Mutating a minibinder against a Rhizobium DUF982 protein

The target was a DUF982 domain-containing protein from an unclassified Rhizobium.

Target sequence: MDPKRWSRPIYFQASRYGEFRTVTNTSEAATALNTAWPIDRGRSLKTAKRTCQQVLSGKRPPSEARNAFIAAAVEANVYVKER

Starting minibinder sequence: SKKEKAEALAEAEEILRELEKEGDEASPEGEFGAFDFIQEAAESGILSDEILKRLWERLERVLIRGGNSPSTLRLYRRSFLRQLKKRRRRAKKQ

Predicted complex (target, then binder):
């Protein structure tokens, strides 16, 4: 499966005591949103999950998943570092 | 209390001062720590909104130098300010 890579990766830490992770593609972002996200509800979270699914199925460009992931992080008070 | 306020402000200023000295060489761990501390200070209510906004502006400048886009940081600023407003509303209901 094509993971739908991003030209600029994102560093983040989903919990204060968790490991720092690099997110380089839409598949990795979807995993983060679905498995270890610090909140379980939120409009931006729902949008990001849906956008990732649409990107992975080839319906939307990968940059839209990256932007949606950032919006979900802002909603959750998770700092992300762009590189 | 005034002692707790002074201690929280001094710690926030120390954290920011260290990051400001590092410039674009600041580690992601340091940036995360500063972000978390300021968010926790805002939630606690120990520091005034005016002080918190000034601390946020200093943090934002450091994070821009560290490579974050200004548009992303504007989203964080907007969210931060919204949280301060919600905190005031909850405090008044008590």
């Amino acid at each position: 499966m094509d993971p739908k890579r991003w030209s600029r990766p994102i560093y983040f830490q989903a919990s204060r005591y968790g490991e720092f992770r690099t997110v380089t593609n839409t598949s990795e972002a979807a995993t983060a949103l679905n498995t270890a996200w610090p909140i379980d509800r939120g409009r931006s979270l729902k949008t990001a999950k849906r956008t990732c699914q649409q990107v992975l199925s080839g319906k939307r460009p990968p940059s839209e998943a990256r932007n949606a992931f950032i919006a979900a992080a802002v909603e959750a008070n998770v700092y992300v570092k762009e590189r | 209390s005034k002692k707790e306020k002074a201690e929280a402000l001094a710690e926030a200023e120390e954290i920011l001062r260290e990051l400001e000295k590092e410039g674009d060489e600041a580690s992601p761990e340091g940036e995360f720590g500063a972000f978390d501390f300021i968010q926790e200070a805002a939630e606690s209510g120990i520091l005034s909104d005016e002080i918190l906004k000034r601390l946020w502006e200093r943090l934002e400048r450091v994070l821009i130098r560290g490579g974050n886009s200004p548009s992303t940081l504007r989203l964080y600023r907007r969210s931060f300010l919204r949280q301060l407003k919600k905190r005031r509303r909850r405090a008044k209901k008590q």

The effect of each mutation was inferred from a prediction of the complex, so structures and outcomes alike were computed, not measured.

Round 1. The binder mutation Glu40→Gln scored level with the starting design, which remained the current lead. Glu40, on helix 2, had rested against target Arg16 and formed a salt bridge with it, whereas the neutral glutamine only grazed that arginine. This charge pair apparently contributed little.

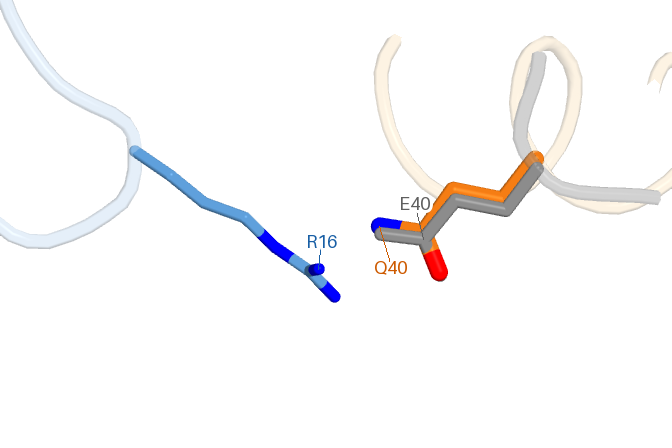
Glu40→Gln beside target Arg16, with the old side chain in gray, the new one in orange and the target in blue. In every panel, a dashed line is a polar contact in that particular model; some don't hold up in repeat predictions, and the text doesn't count them.

Round 2. Asn68→Gln scored above the starting design and became the current lead. In the loop between helices 3 and 4, Asn68 had hydrogen-bonded to target Tyr79 and the backbone of Val80 and Glu82, while packing against Tyr79 and Lys81. Glutamine kept only the bonds to Tyr79 and Val80, and binder Pro28 and Glu31 lost contacts too. The longer amide may have reached the target backbone more comfortably, but the contacts alone did not explain the gain.

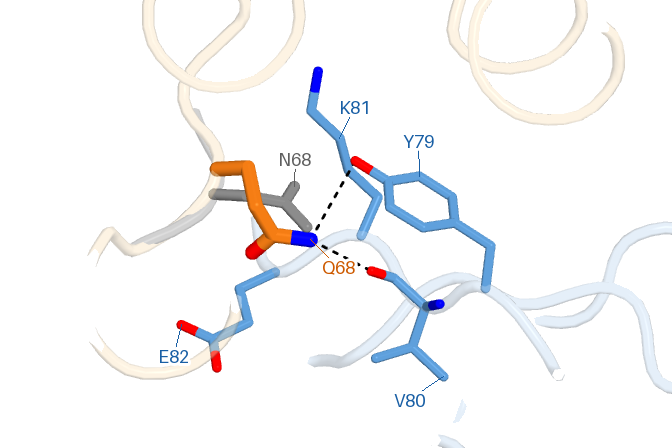
Asn68→Gln with target Tyr79, Val80, Lys81 and Glu82.

Round 3. Glu31→Gln + Thr72→Phe scored below the current lead and was dropped. On helix 2, Gln31 replaced a salt bridge to target Lys81 with a hydrogen bond. On helix 4, Phe72 gave up threonine's hydrogen bond to target Glu82 and spread across Ile10, Ile70, Val80, Lys81 and Glu82. The added packing seemingly failed to repay the polar losses, though the two effects could not be separated.

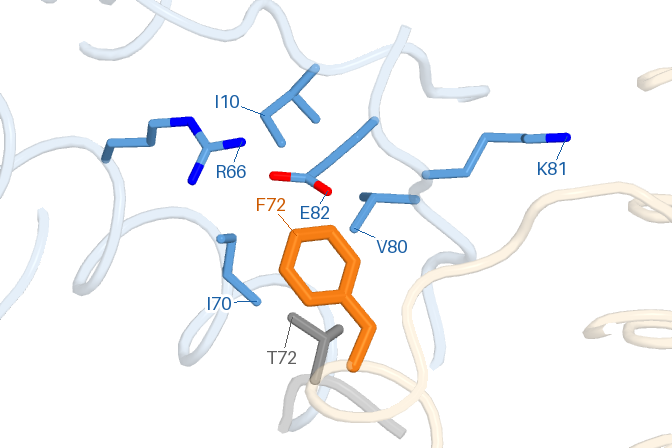
Thr72→Phe among target Ile10, Ile70, Val80, Lys81 and Glu82.

Round 4. With Phe32→Trp, the design scored below the current lead, so phenylalanine stayed. From helix 2, Phe32 had nestled against a largely aromatic target patch of Tyr11, Phe12, Gln13, Phe20 and Tyr79. Tryptophan lost touch with Tyr11 and Phe12, suggesting that its larger ring could not settle into the same space.

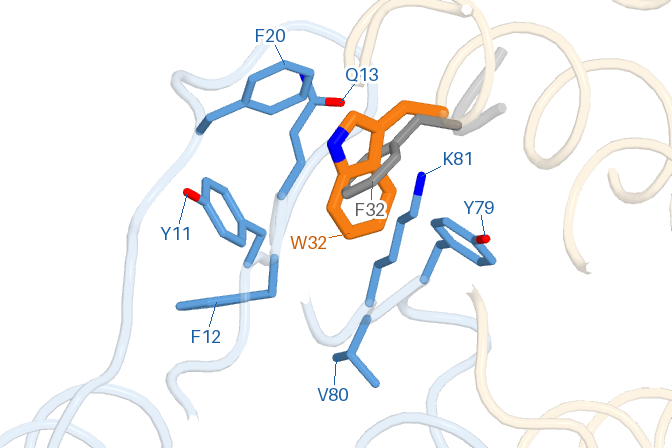
Phe32→Trp with target Tyr11, Phe12, Gln13, Phe20 and Tyr79.

Round 5. Pro28→Lys + Tyr76→Lys scored far below the current lead and was discarded. Pro28 on helix 2 had touched target Tyr11, while Tyr76 on helix 4 had lain against target Val74, Val78 and Tyr79 and hydrogen-bonded to the backbone of Val78 and Val80. The variant could not be placed reliably on the target. A charge in the tyrosine's nonpolar site was one plausible cause, and repulsion between binder Lys28 and target Lys81 was another.

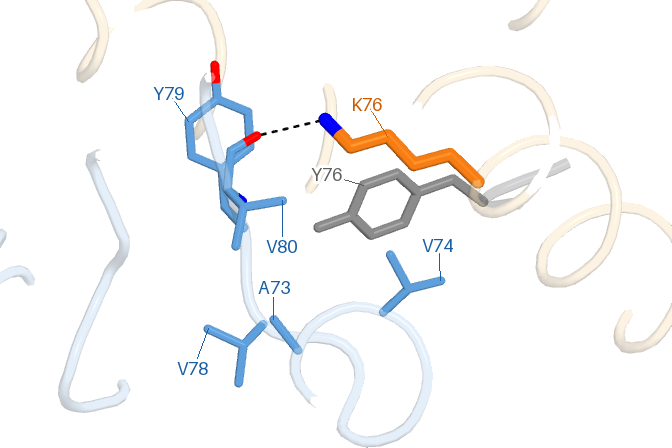
Tyr76→Lys with target Val74, Val78, Tyr79 and Val80.

Round 6. Pro28→Asp + Leu63→Gln scored above the current lead and replaced it. Asp28 retained the contact with target Tyr11 and added salt bridges to target Lys81 and Arg83. On helix 3, Gln63 packed against target Tyr79 as leucine had, but also hydrogen-bonded to it, and binder Glu31 regained its own bond to that tyrosine. Both mutations offered complementary polar groups, so either could have produced the gain.

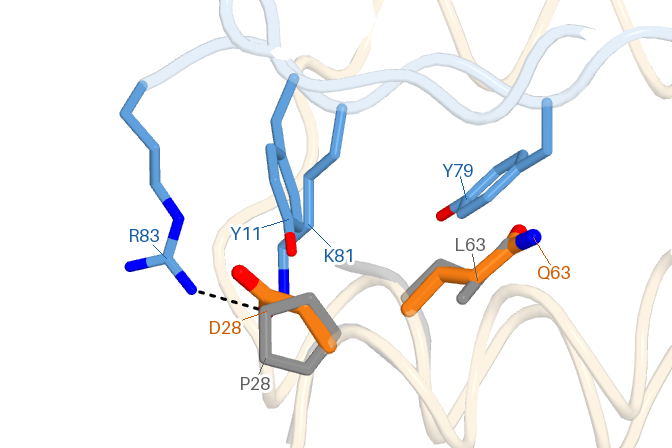
Pro28→Asp + Leu63→Gln with target Tyr11, Tyr79, Lys81 and Arg83.

Round 7. Leu75→Ile scored far below the current lead and was not kept. This helix 4 leucine had leaned on target Val74, and isoleucine reached both Val74 and Ala71. Contacts shifted elsewhere: the binder loop gained backbone hydrogen bonds to target Arg8 and Glu82 but lost that to Lys81, and binder Glu29 lost its bond to target Tyr11. Branching close to the backbone may have disturbed the helix's fit, although the contacts did not account for so large a drop.

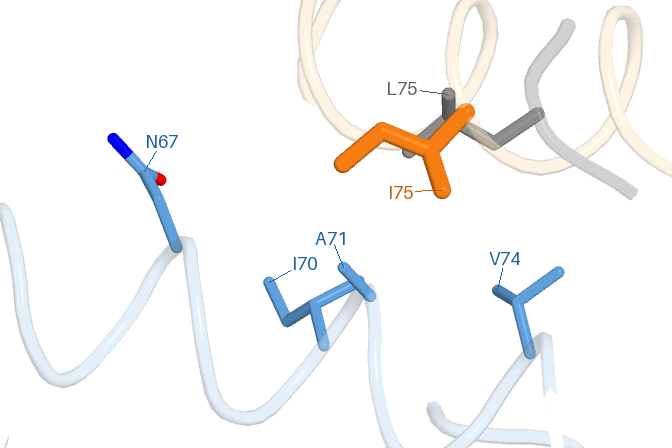
Leu75→Ile near target Asn67, Ile70, Ala71 and Val74.

Round 8. After Glu43→Ile, the design scored about the same as the current lead, which stood. Glu43 on helix 2 had hydrogen-bonded to target Asn77. Isoleucine, with no polar group on its side chain, hardly met that residue, so the bond appeared dispensable.

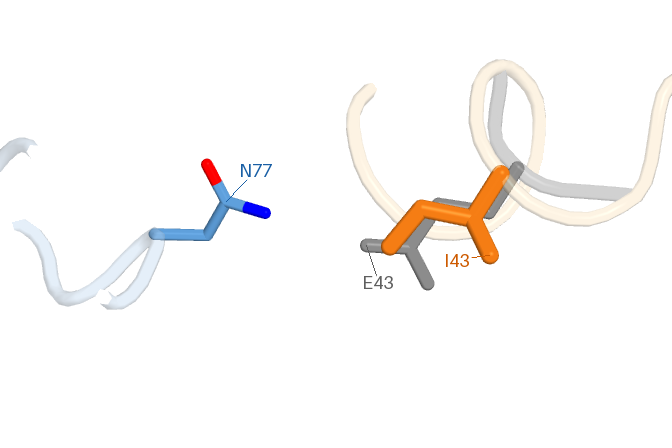
Glu43→Ile beside target Asn77.

Round 9. Glu31→Gln, this time alone, scored far below the current lead and was rejected. The glutamate had combined a hydrogen bond to target Tyr79 with a salt bridge to Lys81, while glutamine only brushed them. Because the two side chains are nearly the same shape, the result pointed to the negative charge. The same substitution had been harmless at binder position 40, a reminder that salt bridges can differ greatly in value.

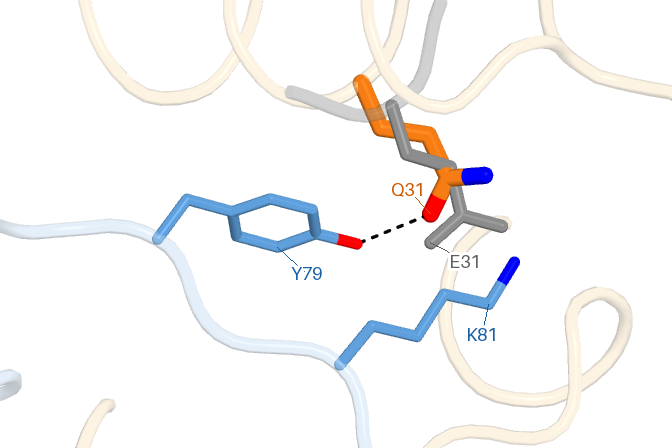
Glu31→Gln with target Tyr79 and Lys81.

Round 10. Asp28→Phe + Gln83→Asn scored on a par with the current lead, and neither mutation was carried forward. Phe28 exchanged the salt bridges to target Lys81 and Arg83 for broad packing on Tyr11, Phe12, Gln13, Phe20, Tyr79 and Lys81, while binder Phe32 lost its hold on Tyr11 and Phe12. On helix 4, the shorter Asn83 lost a hydrogen bond to target Asn77. Gains and losses may have cancelled, with the two binder rings competing for one patch.

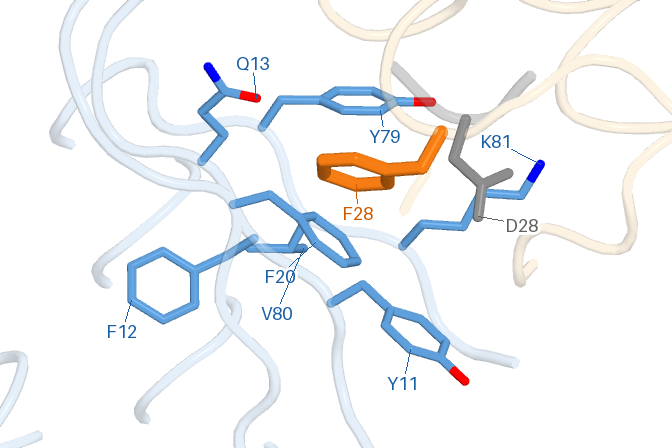
Asp28→Phe with target Tyr11, Phe12, Gln13, Phe20, Tyr79 and Lys81.

Round 11. Phe35→Tyr scored above the current lead and was adopted. Both rings, on helix 2, sat against target Asn77 and Tyr79, and the added hydroxyl showed no hydrogen bond to the target. Elsewhere, binder Glu31 gained packing on target Tyr79, and binder Gly67 and Ser69 gained backbone hydrogen bonds to target Arg8 and Glu82, while Glu29 and Gln63 of the binder lost hydrogen bonds. Those same gains had accompanied the drop in round 7, so the cause of this improvement remained unclear.

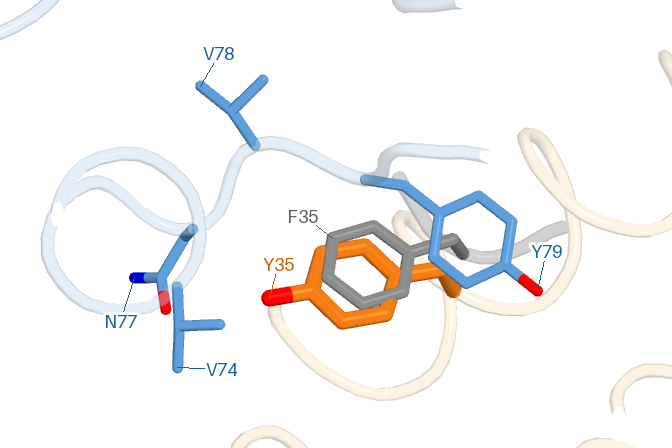
Phe35→Tyr with target Val74, Asn77, Val78 and Tyr79.

Round 12. The pair Gly67→Arg + Leu75→Tyr scored far below the current lead and was set aside. Gly67 in the loop had made the backbone bond to target Arg8, and Leu75 had covered target Ala71 and Val74. No dependable arrangement of the new complex emerged. Arginine might have strained the loop or repelled Arg8, or tyrosine might have been too bulky for the small nonpolar patch.

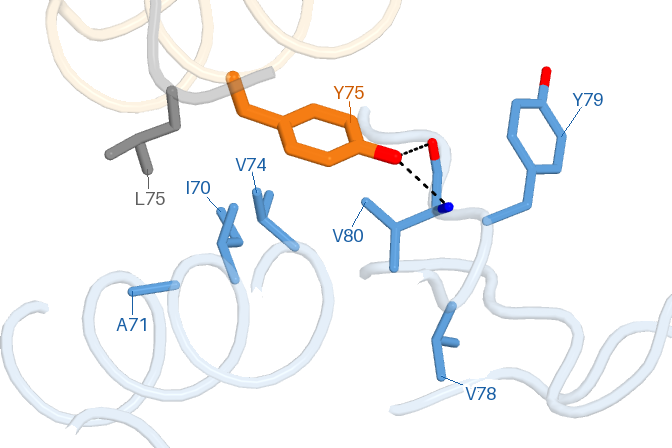
Leu75→Tyr near target Ile70, Ala71 and Val74.

Round 13. Phe32→Gly + Tyr76→Ile scored far below the current lead, which was retained. Glycine vacated the aromatic patch, leaving only a faint contact with target Tyr79. Ile76 touched target Val80 but could not reproduce tyrosine's hydrogen bonds to the target backbone, and the binder shifted on the target. Either missing ring could have been responsible, and glycine may also have loosened helix 2.

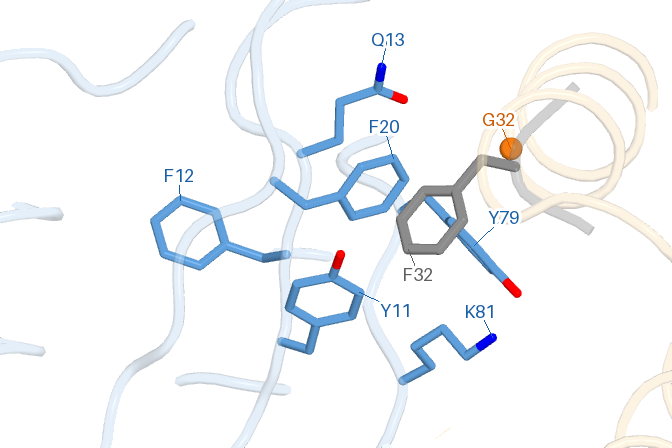
Phe32→Gly with target Tyr11, Phe12, Gln13, Phe20, Tyr79 and Lys81.

Round 14. Asp36→Ser scored below the current lead and went no further. Asp36 on helix 2 had made only glancing contact with target Arg16, and serine had no lasting target partner. Binder Gly67 also lost its bond to target Arg8, and binder Thr72 its packing on target Glu82. Longer-range attraction to Arg16 may have mattered, but the direct contacts explained little.

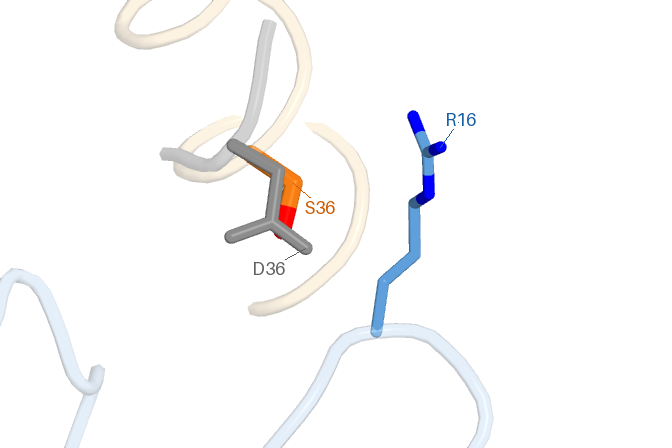
Asp36→Ser near target Arg16.

Round 15. With Gln63→Ile + Gln68→Tyr, the design scored far below the current lead, and both glutamines stayed. Gln63 had rested on target Tyr79, and Gln68 had hydrogen-bonded to the backbone of target Val80 and Glu82. The variant's position was too uncertain to read new contacts. A bulky ring probably could not mimic the amide's bonding, though a branched residue at position 63 might also have hurt.

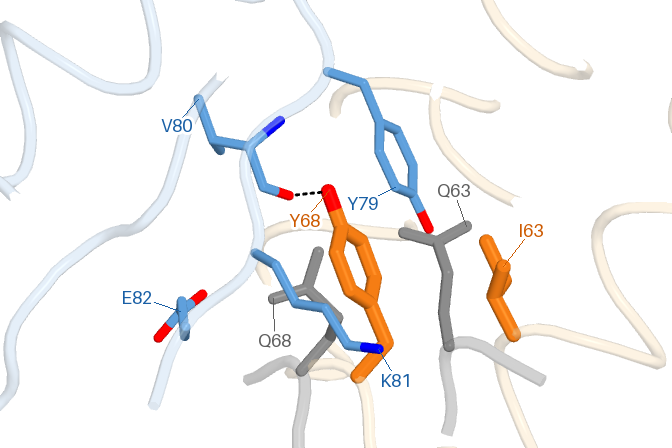
Gln63→Ile + Gln68→Tyr with target Tyr79, Val80, Lys81 and Glu82.

Round 16. Lys92→Ala scored even with the current lead and was not taken up. Near the end of helix 4, neither residue made a persistent contact with the target, consistent with a position outside the interface.

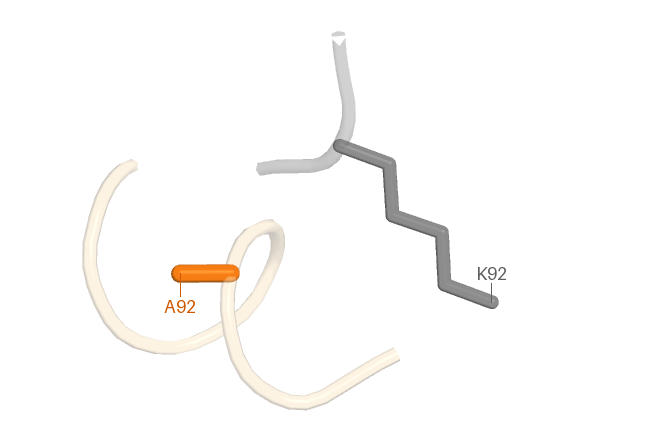
Lys92→Ala, with the old binder laid onto the new pose and no target residue near enough to draw.

Round 17. Gly33→Ser + Gln83→Lys scored above the current lead and took its place. Neither glycine nor serine at position 33 engaged the target steadily, and binder Lys83 hydrogen-bonded to target Asn77 just as glutamine had. The contacts therefore offered no explanation. Serine may have steadied helix 2, or lysine may have reached Asn77 more easily, but neither was tested alone.

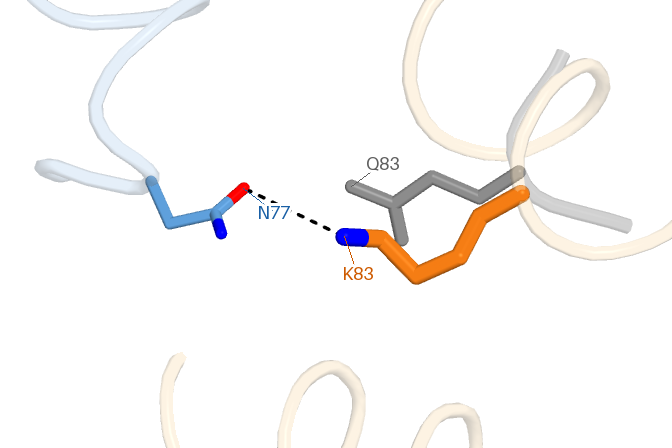
Gln83→Lys beside target Asn77.

Round 18. Glu31→Val scored far below the current lead, so glutamate was kept. Valine still packed against target Tyr79 but lost the hydrogen bond to it and the salt bridge to Lys81. Neighboring binder Phe32 also lost contact with target Tyr11, Phe12 and Lys81. Together with round 9, this suggested that neither a neutral amide nor nonpolar packing could stand in for the carboxylate.

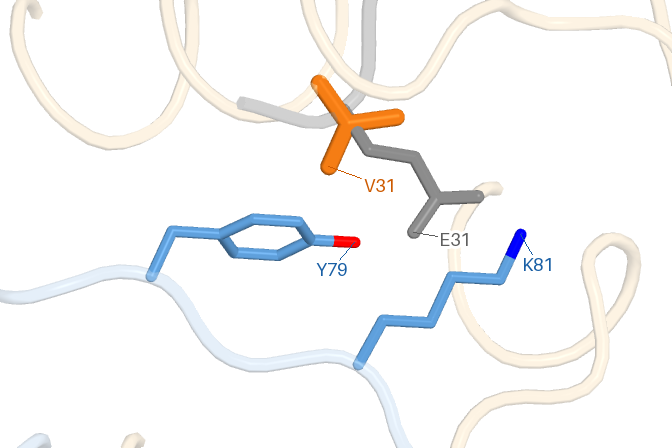
Glu31→Val with target Tyr79 and Lys81.

Round 19. Tyr35→Phe + Tyr76→Arg scored far below the current lead and was discarded. Tyr35 had lain against target Asn77 and Tyr79, and Tyr76 had joined packing on target Val74 and Tyr79 with hydrogen bonds to the target backbone. The prediction gave the variant no trustworthy placement. Reverting position 35 undid an earlier gain, but leads with Phe35 had still settled on the target, making the charged, flexible Arg76 the likelier cause.

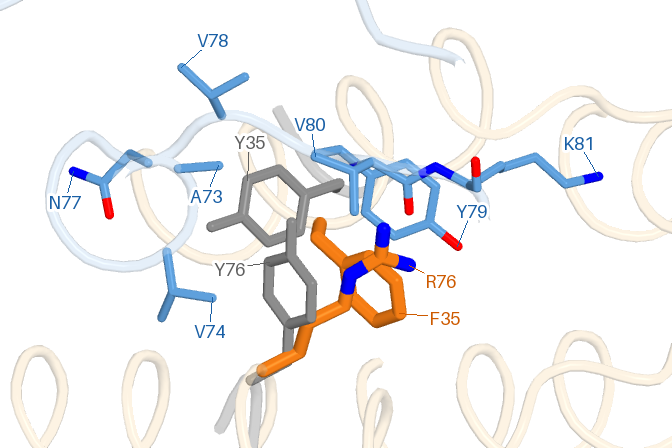
Tyr35→Phe + Tyr76→Arg, laid onto the earlier design's pose, with target Val74, Asn77, Val78, Tyr79 and Val80.

The best design was the lead from round 17, carrying Pro28→Asp + Gly33→Ser + Phe35→Tyr + Leu63→Gln + Asn68→Gln + Gln83→Lys. It scored far above the starting design, and its interface was predicted with confidence.

Final sequence: SKKEKAEALAEAEEILRELEKEGDEASDEGEFSAYDFIQEAAESGILSDEILKRLWERLERVQIRGGQSPSTLRLYRRSFLRKLKKRRRRAKKQ

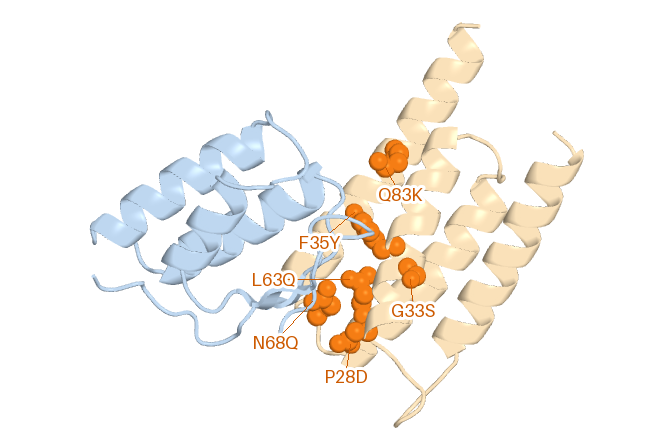
The whole final complex, with the target in pale blue, the binder in pale orange and the side chains that differ from the start as orange spheres.

The predictions favored a binder that surrounded the target stretch from Asn77 to Arg83, especially Tyr79 and Lys81. The clearest preference was for glutamate at binder position 31, where it engaged both. Aspartate at 28 complemented target Lys81 and Arg83, although it arrived together with Gln63, and phenylalanine at 28 was tolerated in another pair. Phenylalanine suited position 32 against the aromatic patch, tyrosine was preferred to phenylalanine at 35, and glutamine to asparagine at 68, facing the target backbone. On helix 4, the predictions favored leucine at 75 and appeared to favor tyrosine at 76, which supplied both packing and hydrogen bonds. Every variant lacking Tyr76 scored far below its lead, though each carried a second mutation.

The predictions argued against removing the negative charge at binder positions 31 or 36, enlarging the ring at 32, or putting isoleucine at 75. With less certainty, since the mutations came in pairs, they also disfavored glycine at 32, arginine at 67, aromatic rings at 68, 72 or 75, and basic or branched side chains at 76. The mutations tried at 40, 43 and 92 made little difference. Above all, the modelled target favored acidic partners for Lys81, closely fitting rings around Tyr79, and hydrogen bonds to the backbone on either side of that tyrosine.